Substitutions in an antibody Fv against the Rickettsia felis protein RF_1087

The target, putative ankyrin repeat protein RF_1087: MKRIIKKDQSSVINYINDQKLLHLAIRAGYKNIVEYLLKKGANPNIQNNNGETTLHFAAMNGCVRTIECLIKSGAIIDSFDKFERTPLELAINSGNTDAVKLFLQYEATIGNTLNQYLNILVKN

The starting Fv: VH: QVQLVQSGAEVKKPGSSVKVSCKASGGTFSDLYAHWVRQAPGQGLEWIGRIVTILDTTNYNQKFKGRATITADKSTSTAYMELSSLRSEDTAVYYCARPDYDYGQVFPYWGQGTLVTVSS VL: QIQLTQSPSSLSASVGDRVTITCSASSSSYRFYWYQQKPGKAPKAWIYYVNKLMSGVPSRFSGSGSGTDYTLTISSLQPEDFATYYCQQLYLPLRTFGGGTKVEIK

Backbone model:
């Protein structure tokens, strides 16, 4: 009890993570709130019930600013959700070309799904 | 199983250039990322630069900017590193390396190394 | 420019000894790796993401650290652990290696 009370900043960070406020902010598109929460120590690797991290959601939204902010804050680039999908695969499936290029710049792992996207890139 | 096979040893004069090759095989997209690292005799590892082949995007250690050029030929799954204006200090074993799919961005795959000797 | 100061540069130890190698970075990052290299051979990836062992690495090896200070520990040195160990920090896309620590078995 005393150690928890002594770490009021830790209690705020625990509340942010427990309530998945970072997931909510990303889903709502509130880019400034996302950056604020990360500066406050929000854990970018918290998984929801489907095993999805904030980077999975940012990849589906295709917001390059949010993706890069998450990666710079320690998001694991190749996290698997419960369907064994990575954030890169979600960016591909959502057609978010700029997000795909950013994940490749950060040397994201390539799966079999990327074969389809590579064929599109070659065609262009 | 990813394999990286490099070109053979080279002996060069100061002021010349060398171009080392690294052929990737085994596994899907084994040639997508290529890194170059060198090691002078008795010295530590030194990162030179990398290429993302599908984007043709390169990044270099500032120490080698202007002298190192990294390229790739996707049709042969081969990466190249060319170092110009060679000096005796460039005598080293040159390695290609590649990040893994499952271990973050660590280098589990390395070529056998290419000894480049620069002597007058 | 990122700097990694690795120490000691060399050490001698007996089989069974606990060995600790340190690496200090000029900037913090959790993307921190260790490599083992034996003479005449390419480096081998050993520890990734600070403290995760590569497949096949014996459990006597461990990694730790945060912020700017990182360590590799061998809990009970074995004859096959004679090698040079390098730390690496990643600031994507840039990479920096430490100067290496040569571990010599007495």
């Amino acid at each position: 009890m005393k150690r928890i009370i002594k770490k009021d900043q830790s209690s705020v960070i625990n509340y942010i993570n427990d309530q998945k406020l970072l997931h909510l902010a990303i889903r709502a598109g509130y880019k400034n709130i996302v950056e604020y929460l990360l500066k406050k120590g929000a854990n970018p690797n918290i998984q929801n019930n489907n095993g999805e991290t904030t980077l999975h959601f940012a990849a589906m939204n295709g917001c390059v600013r949010t993706i890069e902010c998450l990666i710079k804050s320690g998001a694991i680039i190749d996290s698997f959700d419960k369907f064994e999908r990575t954030p890169l695969e979600l960016a591909i499936n959502s057609g978010n070309t700029d997000a795909v290029k950013l994940f490749l710049q950060y040397e994201a792992t390539i799966g079999n799904t990327l074969n389809q996207y590579l064929n599109i890139l070659v065609k262009n | 199983q990813v394999q990286l096979v490099q070109s053979g040893a080279e002996v060069k004069k100061p002021g010349s250039s060398v171009k080392v090759s690294c052929k990737a095989s085994g596994g899907t997209f084994s040639d997508l990322y290529a890194h170059w690292v060198r090691q002078a005799p008795g010295q530590g590892l030194e990162w030179i630069g990398r290429i993302v082949t599908i984007l043709d995007t390169t990044n270099y250690n500032q120490k080698f900017k202007g002298r190192a050029t990294i390229t790739a030929d996707k049709s042969t799954s081969t990466a190249y590193m060319e170092l110009s204006s060679l000096r005796s200090e460039d005598t080293a074993v040159y390695y290609c390396a590649r990040p893994d799919y499952d271990y973050g961005q660590v280098f589990p795959y390395w070529g056998q190394g290419t000894l480049v000797t620069v002597s007058s | 420019q990122i700097q990694l100061t690795q120490s000691p540069s060399s050490l001698s130890a007996s089989v069974g000894d606990r060995v600790t190698i340190t690496c200090s970075a000029s900037s913090s990052s959790y993307r921190f790796y260790w490599y083992q290299q034996k003479p005449g051979k390419a480096p081998k990836a050993w520890i990734y993401y600070v403290n995760k062992l590569m497949s096949g690495v014996p459990s006597r090896f461990s990694g730790s650290g945060s912020g700017t200070d990182y360590t590799l520990t061998i809990s009970s040195l074995q004859p096959e652990d004679f090698a040079t160990y390098y730390c690496q920090q990643l600031y994507l896309p840039l990479r920096t290696f430490g100067g290496g620590t040569k571990v010599e078995i007495k």

Antibody residues are marked HC (heavy chain) or LC (light chain), unmarked residues belong to the target, and numbering is sequential along each chain. All structures are predicted, and every outcome is computed from them rather than measured.

The site spans a loop from Glu107 to Ile110, its flanking helices, and a second loop around Ile76. Initially, HC His35, HC Arg50 and LC Arg95 surround Glu107, while HC Phe29, HC Leu32 and HC Tyr101 cover Ile110.

Q: What happens with HC Arg50 to Lys, HC Ile54 to Leu and HC Gln105 to Tyr?

A: The modelled interface deteriorates. The lysine keeps the Glu107 salt bridge but loses a hydrogen bond to the side chain of target Gln105. The leucine meets Val122 instead of Leu118, and the tyrosine bonds to the backbone of Ala108 instead of Glu107. The pose shifts and packing on Ile110 is lost, which may explain the decline.

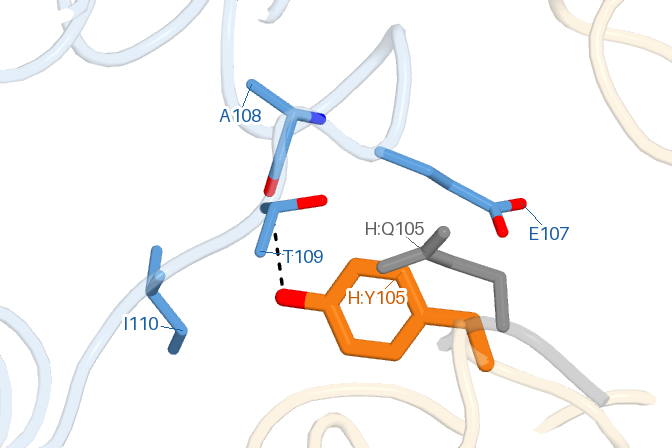
HC Gln105 to Tyr near target Glu107 to Ile110, with the old side chain gray, the new one orange and target residues blue. Throughout, dashed lines are the polar contacts of just the one model drawn; the text goes by what most predictions agree on, which may be fewer bonds.

Q: What about HC Leu55 to Tyr, LC Leu92 to Val and LC Arg95 to Tyr?

A: The modelled interface deteriorates sharply. The original residues pack against target Lys101, Gln105 and Tyr106 and pair with the charge of Glu107. This mutant cannot be placed reliably, so no new contacts are available to explain the result.

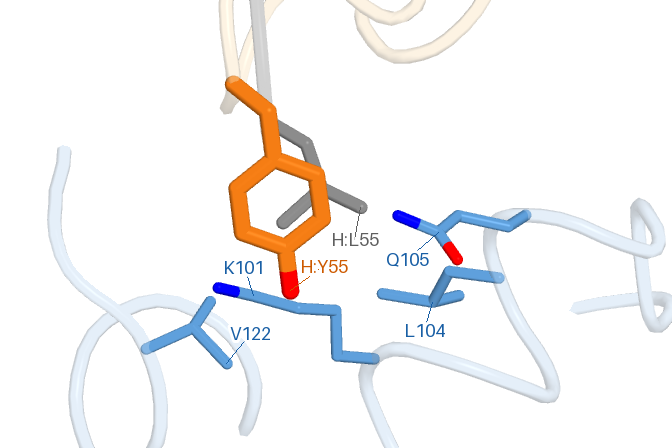
HC Leu55 to Tyr, with target Lys101, Leu104, Gln105 and Val122.

Q: How do HC Pro99 to Lys, HC Gln105 to Glu and LC Tyr30 to Leu fare?

A: Together they make the modelled interface deteriorate. The lysine gains a salt bridge to Glu107, but the glutamate loses the hydrogen bond to that residue's backbone, and the leucine gives up Gly74 and Ala75. These losses may outweigh the added charge pair.

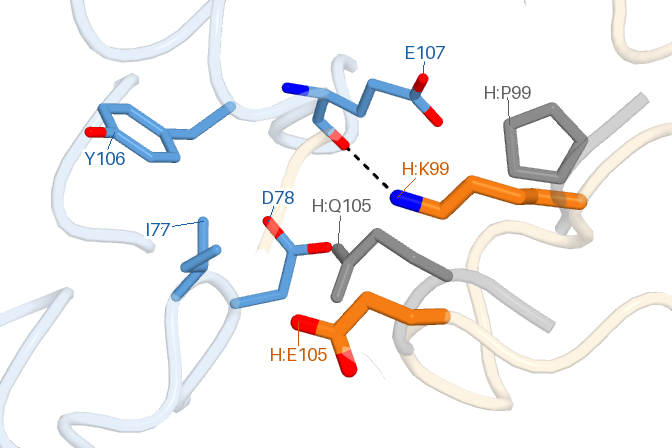
HC Gln105 to Glu and HC Pro99 to Lys, with target Ile77, Asp78, Tyr106 and Glu107.

Q: What follows from HC Asp100 to Asn and LC Leu92 to Met?

A: The modelled interface holds steady, and the starting design stays. The aspartate only grazes Thr109, so little is at stake there. Methionine keeps Tyr106 and also reaches Glu107, without evident benefit.

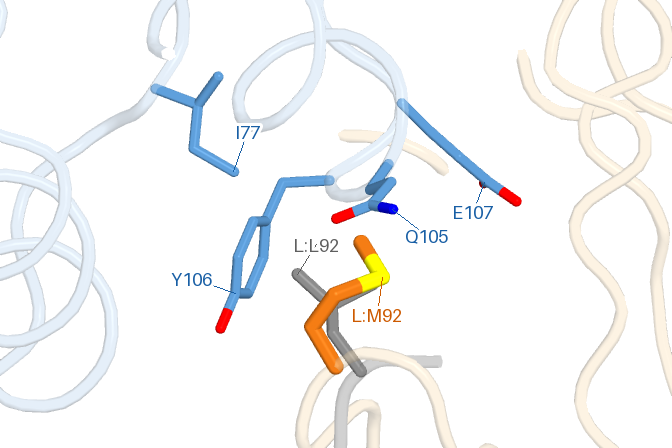
LC Leu92 to Met, with target Ile77, Gln105, Tyr106 and Glu107.

Q: What do HC Phe29 to Gln, HC Tyr101 to Ala and LC Arg31 to Tyr do?

A: The modelled interface improves, making this the best design so far. Glutamine trades broad aromatic packing for a backbone hydrogen bond at Ile110, which it still lies against. Alanine leaves Thr109 and Ile110 for Asp78, and the new tyrosine packs against Ile71 and Ile77 while keeping the bond to Ala75. All three carry forward, and none can be credited alone.

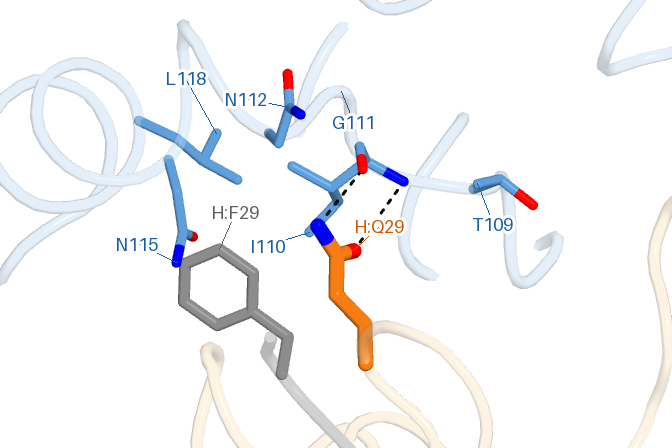
HC Phe29 to Gln, with target Thr109 to Asn112, Asn115 and Leu118.

Q: How does this design respond to LC Tyr30 to Gln and LC Tyr49 to Trp?

A: Its modelled interface deteriorates. Tryptophan settles against Ile76, but glutamine loses the tyrosine's contact with Gly74. Heavy-chain packing on Glu107 and Leu118 also thins, so the cost may extend beyond the substituted positions.

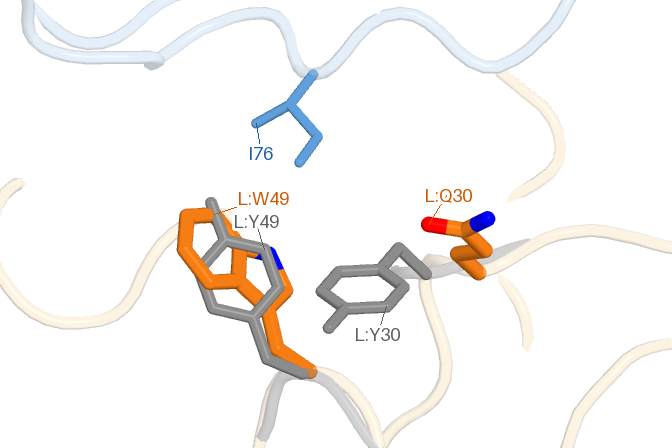
LC Tyr49 to Trp and LC Tyr30 to Gln, with target Ile76.

Q: What comes of HC Ala101 to Asn, LC Tyr31 back to Arg and LC Pro93 to Gln?

A: The modelled interface improves greatly, and this mutant becomes the best design so far. In a shifted pose, asparagine lies against Thr109 and Ile110 and bonds to the Ile110 backbone. Arginine now bonds to the backbone of Tyr106 and Glu107, and glutamine reaches target Gln105 and Tyr106, where proline has no lasting contact. Hydrogen-bond donors plausibly suit this loop's accessible backbone, though their separate effects are unknown.

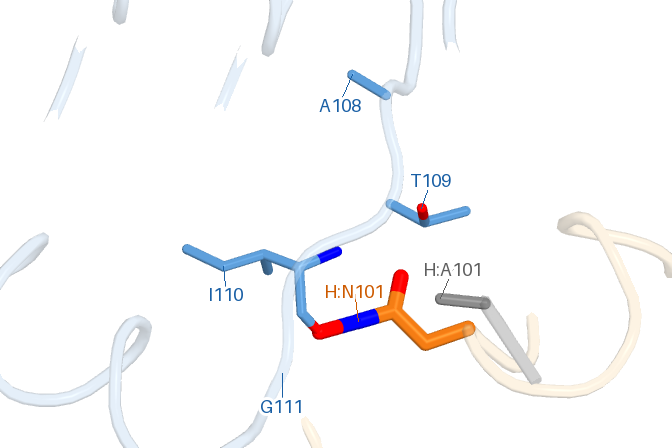
HC Ala101 to Asn, with target Ala108 to Gly111.

Q: What about HC Pro99 to Asp, HC Asn101 to Val and LC Tyr30 to Lys?

A: A large deterioration of the modelled interface follows. Valine touches Gly111, but its side chain cannot hydrogen-bond to Ile110. Lysine loses the tyrosine's hold on Ile76 and Ile77. Aspartate finds no stable partner, and its charge may be unwelcome near Glu107.

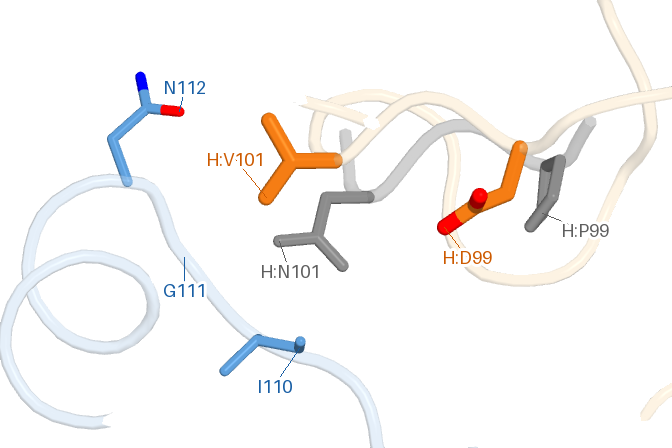
HC Asn101 to Val and HC Pro99 to Asp, with target Ile110, Gly111 and Asn112.

Q: How do HC Thr57 to Val, LC Val50 to Ile and LC Met54 to Leu fare?

A: The modelled interface is essentially unchanged, and none is kept. The new valine rests more fully on target Gln105, while neither light-chain position engages the target before or after.

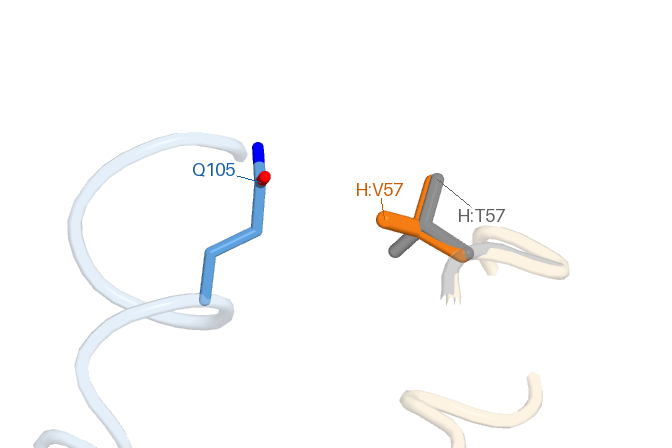
HC Thr57 to Val, with target Gln105.

Q: What happens with HC Leu32 to Gly, HC Gln105 to Lys and LC Gln93 back to Pro?

A: The modelled interface deteriorates severely. Glycine gives up Leu118, proline gives up target Gln105 and Tyr106, and HC Asn101 loses Ile110. The lysine's new salt bridge to Asp78 apparently cannot compensate.

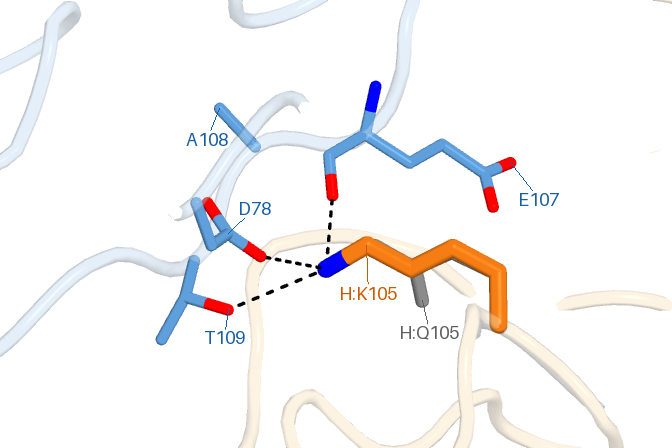
HC Gln105 to Lys, with target Asp78 and Glu107 to Thr109.

Q: What do HC Val52 to Ile, HC Gln105 to Ser and LC Arg95 to His do?

A: They leave the modelled interface about level and are not retained. Isoleucine keeps Leu104 and adds target Gln105. Serine and histidine both hydrogen-bond to Glu107, perhaps offsetting the lost backbone bonds and salt bridge.

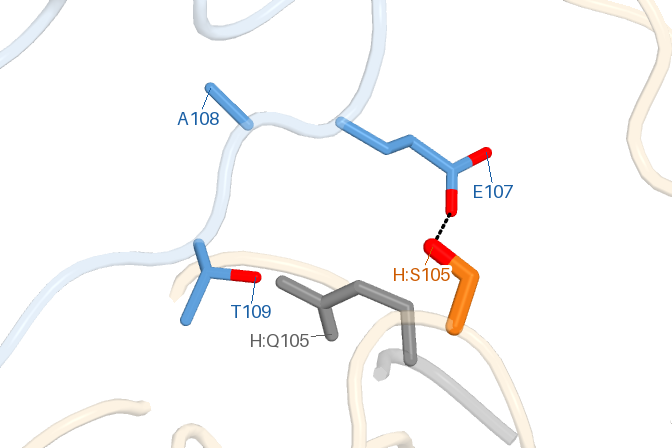
HC Gln105 to Ser, with target Glu107, Ala108 and Thr109.

Q: What if HC Gln105 to Ser comes with HC Gln29 back to Phe?

A: The modelled interface hardly changes, so neither is kept. Phenylalanine packs against Thr109 and Ile110, where glutamine has no lasting contact in this pose. Serine keeps the Glu107 backbone bond but drops the one to Ala108, so gain and loss may cancel.

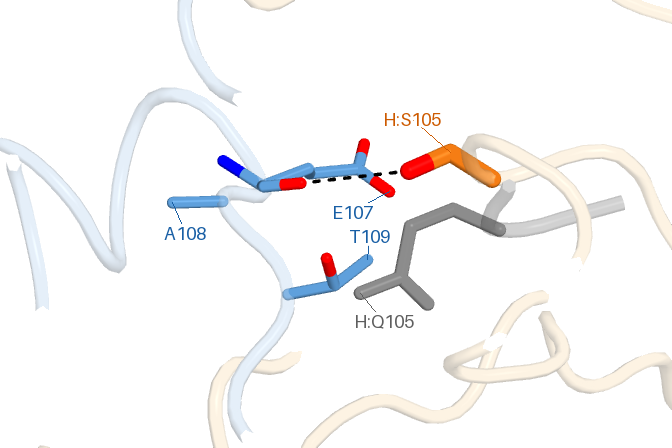
HC Gln105 to Ser beside target Glu107 to Thr109.

Q: What comes of HC His35 to Lys, LC Arg31 to Asp and LC Arg95 to His?

A: Here the modelled interface deteriorates greatly. All three original residues engage Glu107, and the mutant has no dependable pose. Aspartate cannot donate arginine's hydrogen bonds and might repel Glu107, but no new contacts can confirm this.

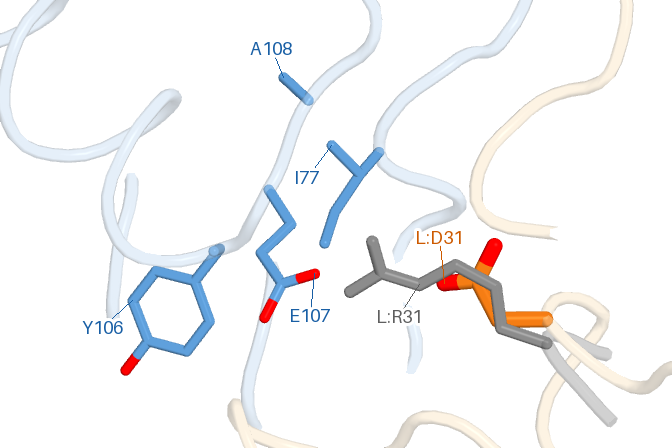
LC Arg31 to Asp, with target Ile77 and Tyr106 to Ala108.

Q: How about HC Asp102 to Ser, HC Gln105 to Ser and LC Arg95 to His?

A: The modelled interface stays much the same, and nothing carries forward. HC Ser102 only brushes Thr109. HC Ser105 and LC His95 again hydrogen-bond to Glu107, and HC Arg50 gains a salt bridge to it, possibly replacing the one lost.

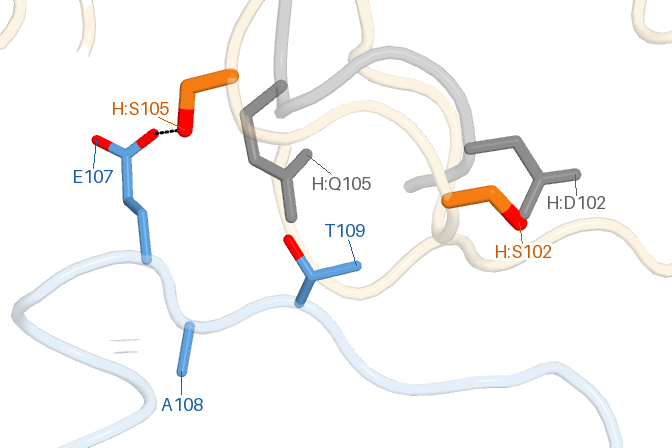
HC Gln105 to Ser and HC Asp102 to Ser, with target Glu107 to Thr109.

Q: What follows from HC Leu32 to Gln and HC Asn101 to Glu?

A: The modelled interface improves slightly, giving a new best design so far. Glutamine leaves Leu118 to pack on Ile110 and hydrogen-bond to Asn115. Glutamate sits further along the loop, against Gly111, and bonds to the backbone of Asn112 instead of Ile110. Either polar contact could supply the small gain.

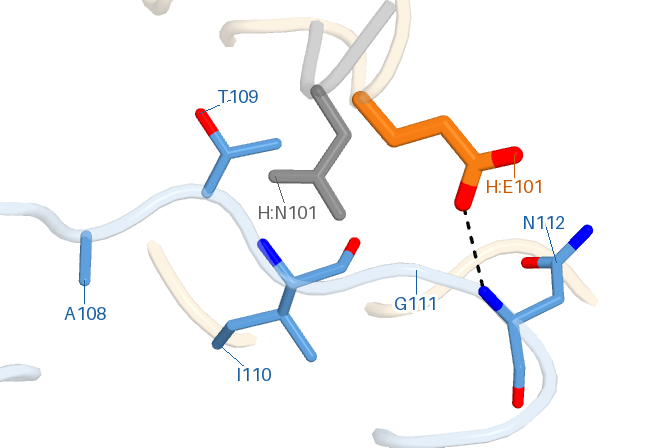
HC Asn101 to Glu, with target Ala108 to Asn112.

Q: What happens with HC Gln32 to Tyr, HC Glu101 to Tyr and LC Gln93 to Met?

A: No clear change appears in the modelled interface. HC Tyr32 adds contacts with Asn115 and Leu118, while HC Tyr101 packs against Gly111 and Asn112 without the backbone bond. Methionine covers the same residues as LC Gln93, suggesting that packing matters more than polarity there.

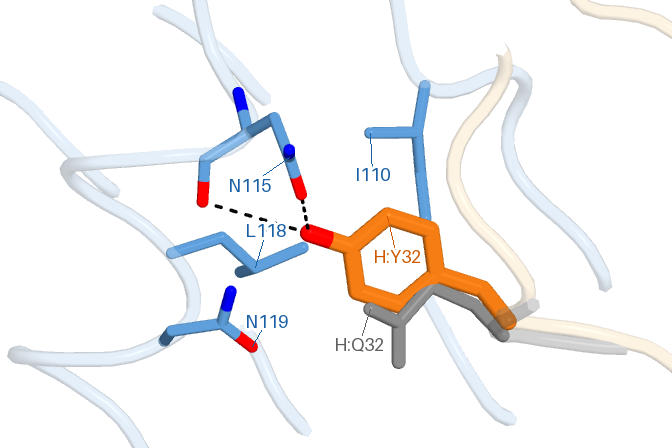
HC Gln32 to Tyr, with target Ile110, Asn115, Leu118 and Asn119.

The best design overall carries HC Phe29 to Gln, HC Leu32 to Gln, HC Tyr101 to Glu and LC Pro93 to Gln. Its modelled interface is confidently predicted and greatly improved over the start.

Its sequence: VH: QVQLVQSGAEVKKPGSSVKVSCKASGGTQSDQYAHWVRQAPGQGLEWIGRIVTILDTTNYNQKFKGRATITADKSTSTAYMELSSLRSEDTAVYYCARPDEDYGQVFPYWGQGTLVTVSS VL: QIQLTQSPSSLSASVGDRVTITCSASSSSYRFYWYQQKPGKAPKAWIYYVNKLMSGVPSRFSGSGSGTDYTLTISSLQPEDFATYYCQQLYLQLRTFGGGTKVEIK

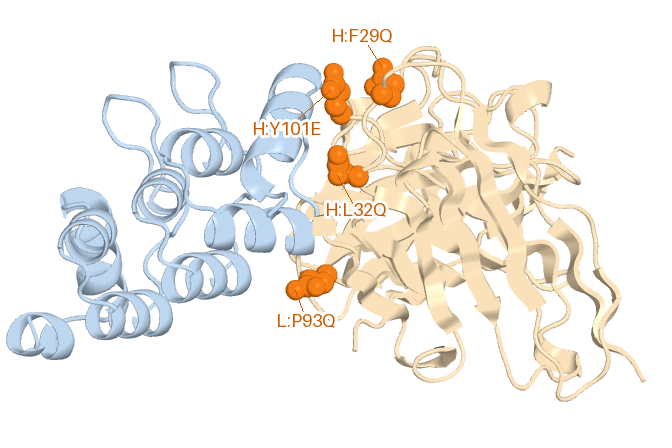
The final complex, with the target pale blue, the binder pale orange and side chains that differ from the start as orange spheres.

The predictions favor a binder that surrounds Glu107 with hydrogen-bond donors and positive charge: HC His35 and LC Arg95 at its side chain, and LC Arg31 at its backbone. Histidine at LC 95 is tolerated alongside serine at HC 105. They also favor polar side chains at HC 32 and HC 101 that reach Asn115 and the backbone from Ile110 to Asn112, and glutamine or methionine at LC 93 against target Gln105 and Tyr106. Around these, HC Tyr33, HC Val52, HC Ile54 and HC Leu55 supply hydrophobic packing over Leu104 and Leu118, and LC Tyr30 covers Ile76.

The predictions disfavor mutants that replace LC Tyr30, put a charge at HC 99, combine glycine at HC 32 with proline at LC 93, or exchange HC His35, LC Arg31 and LC Arg95 together. Each of these comes from combined substitutions, so the blame on any single position remains an inference.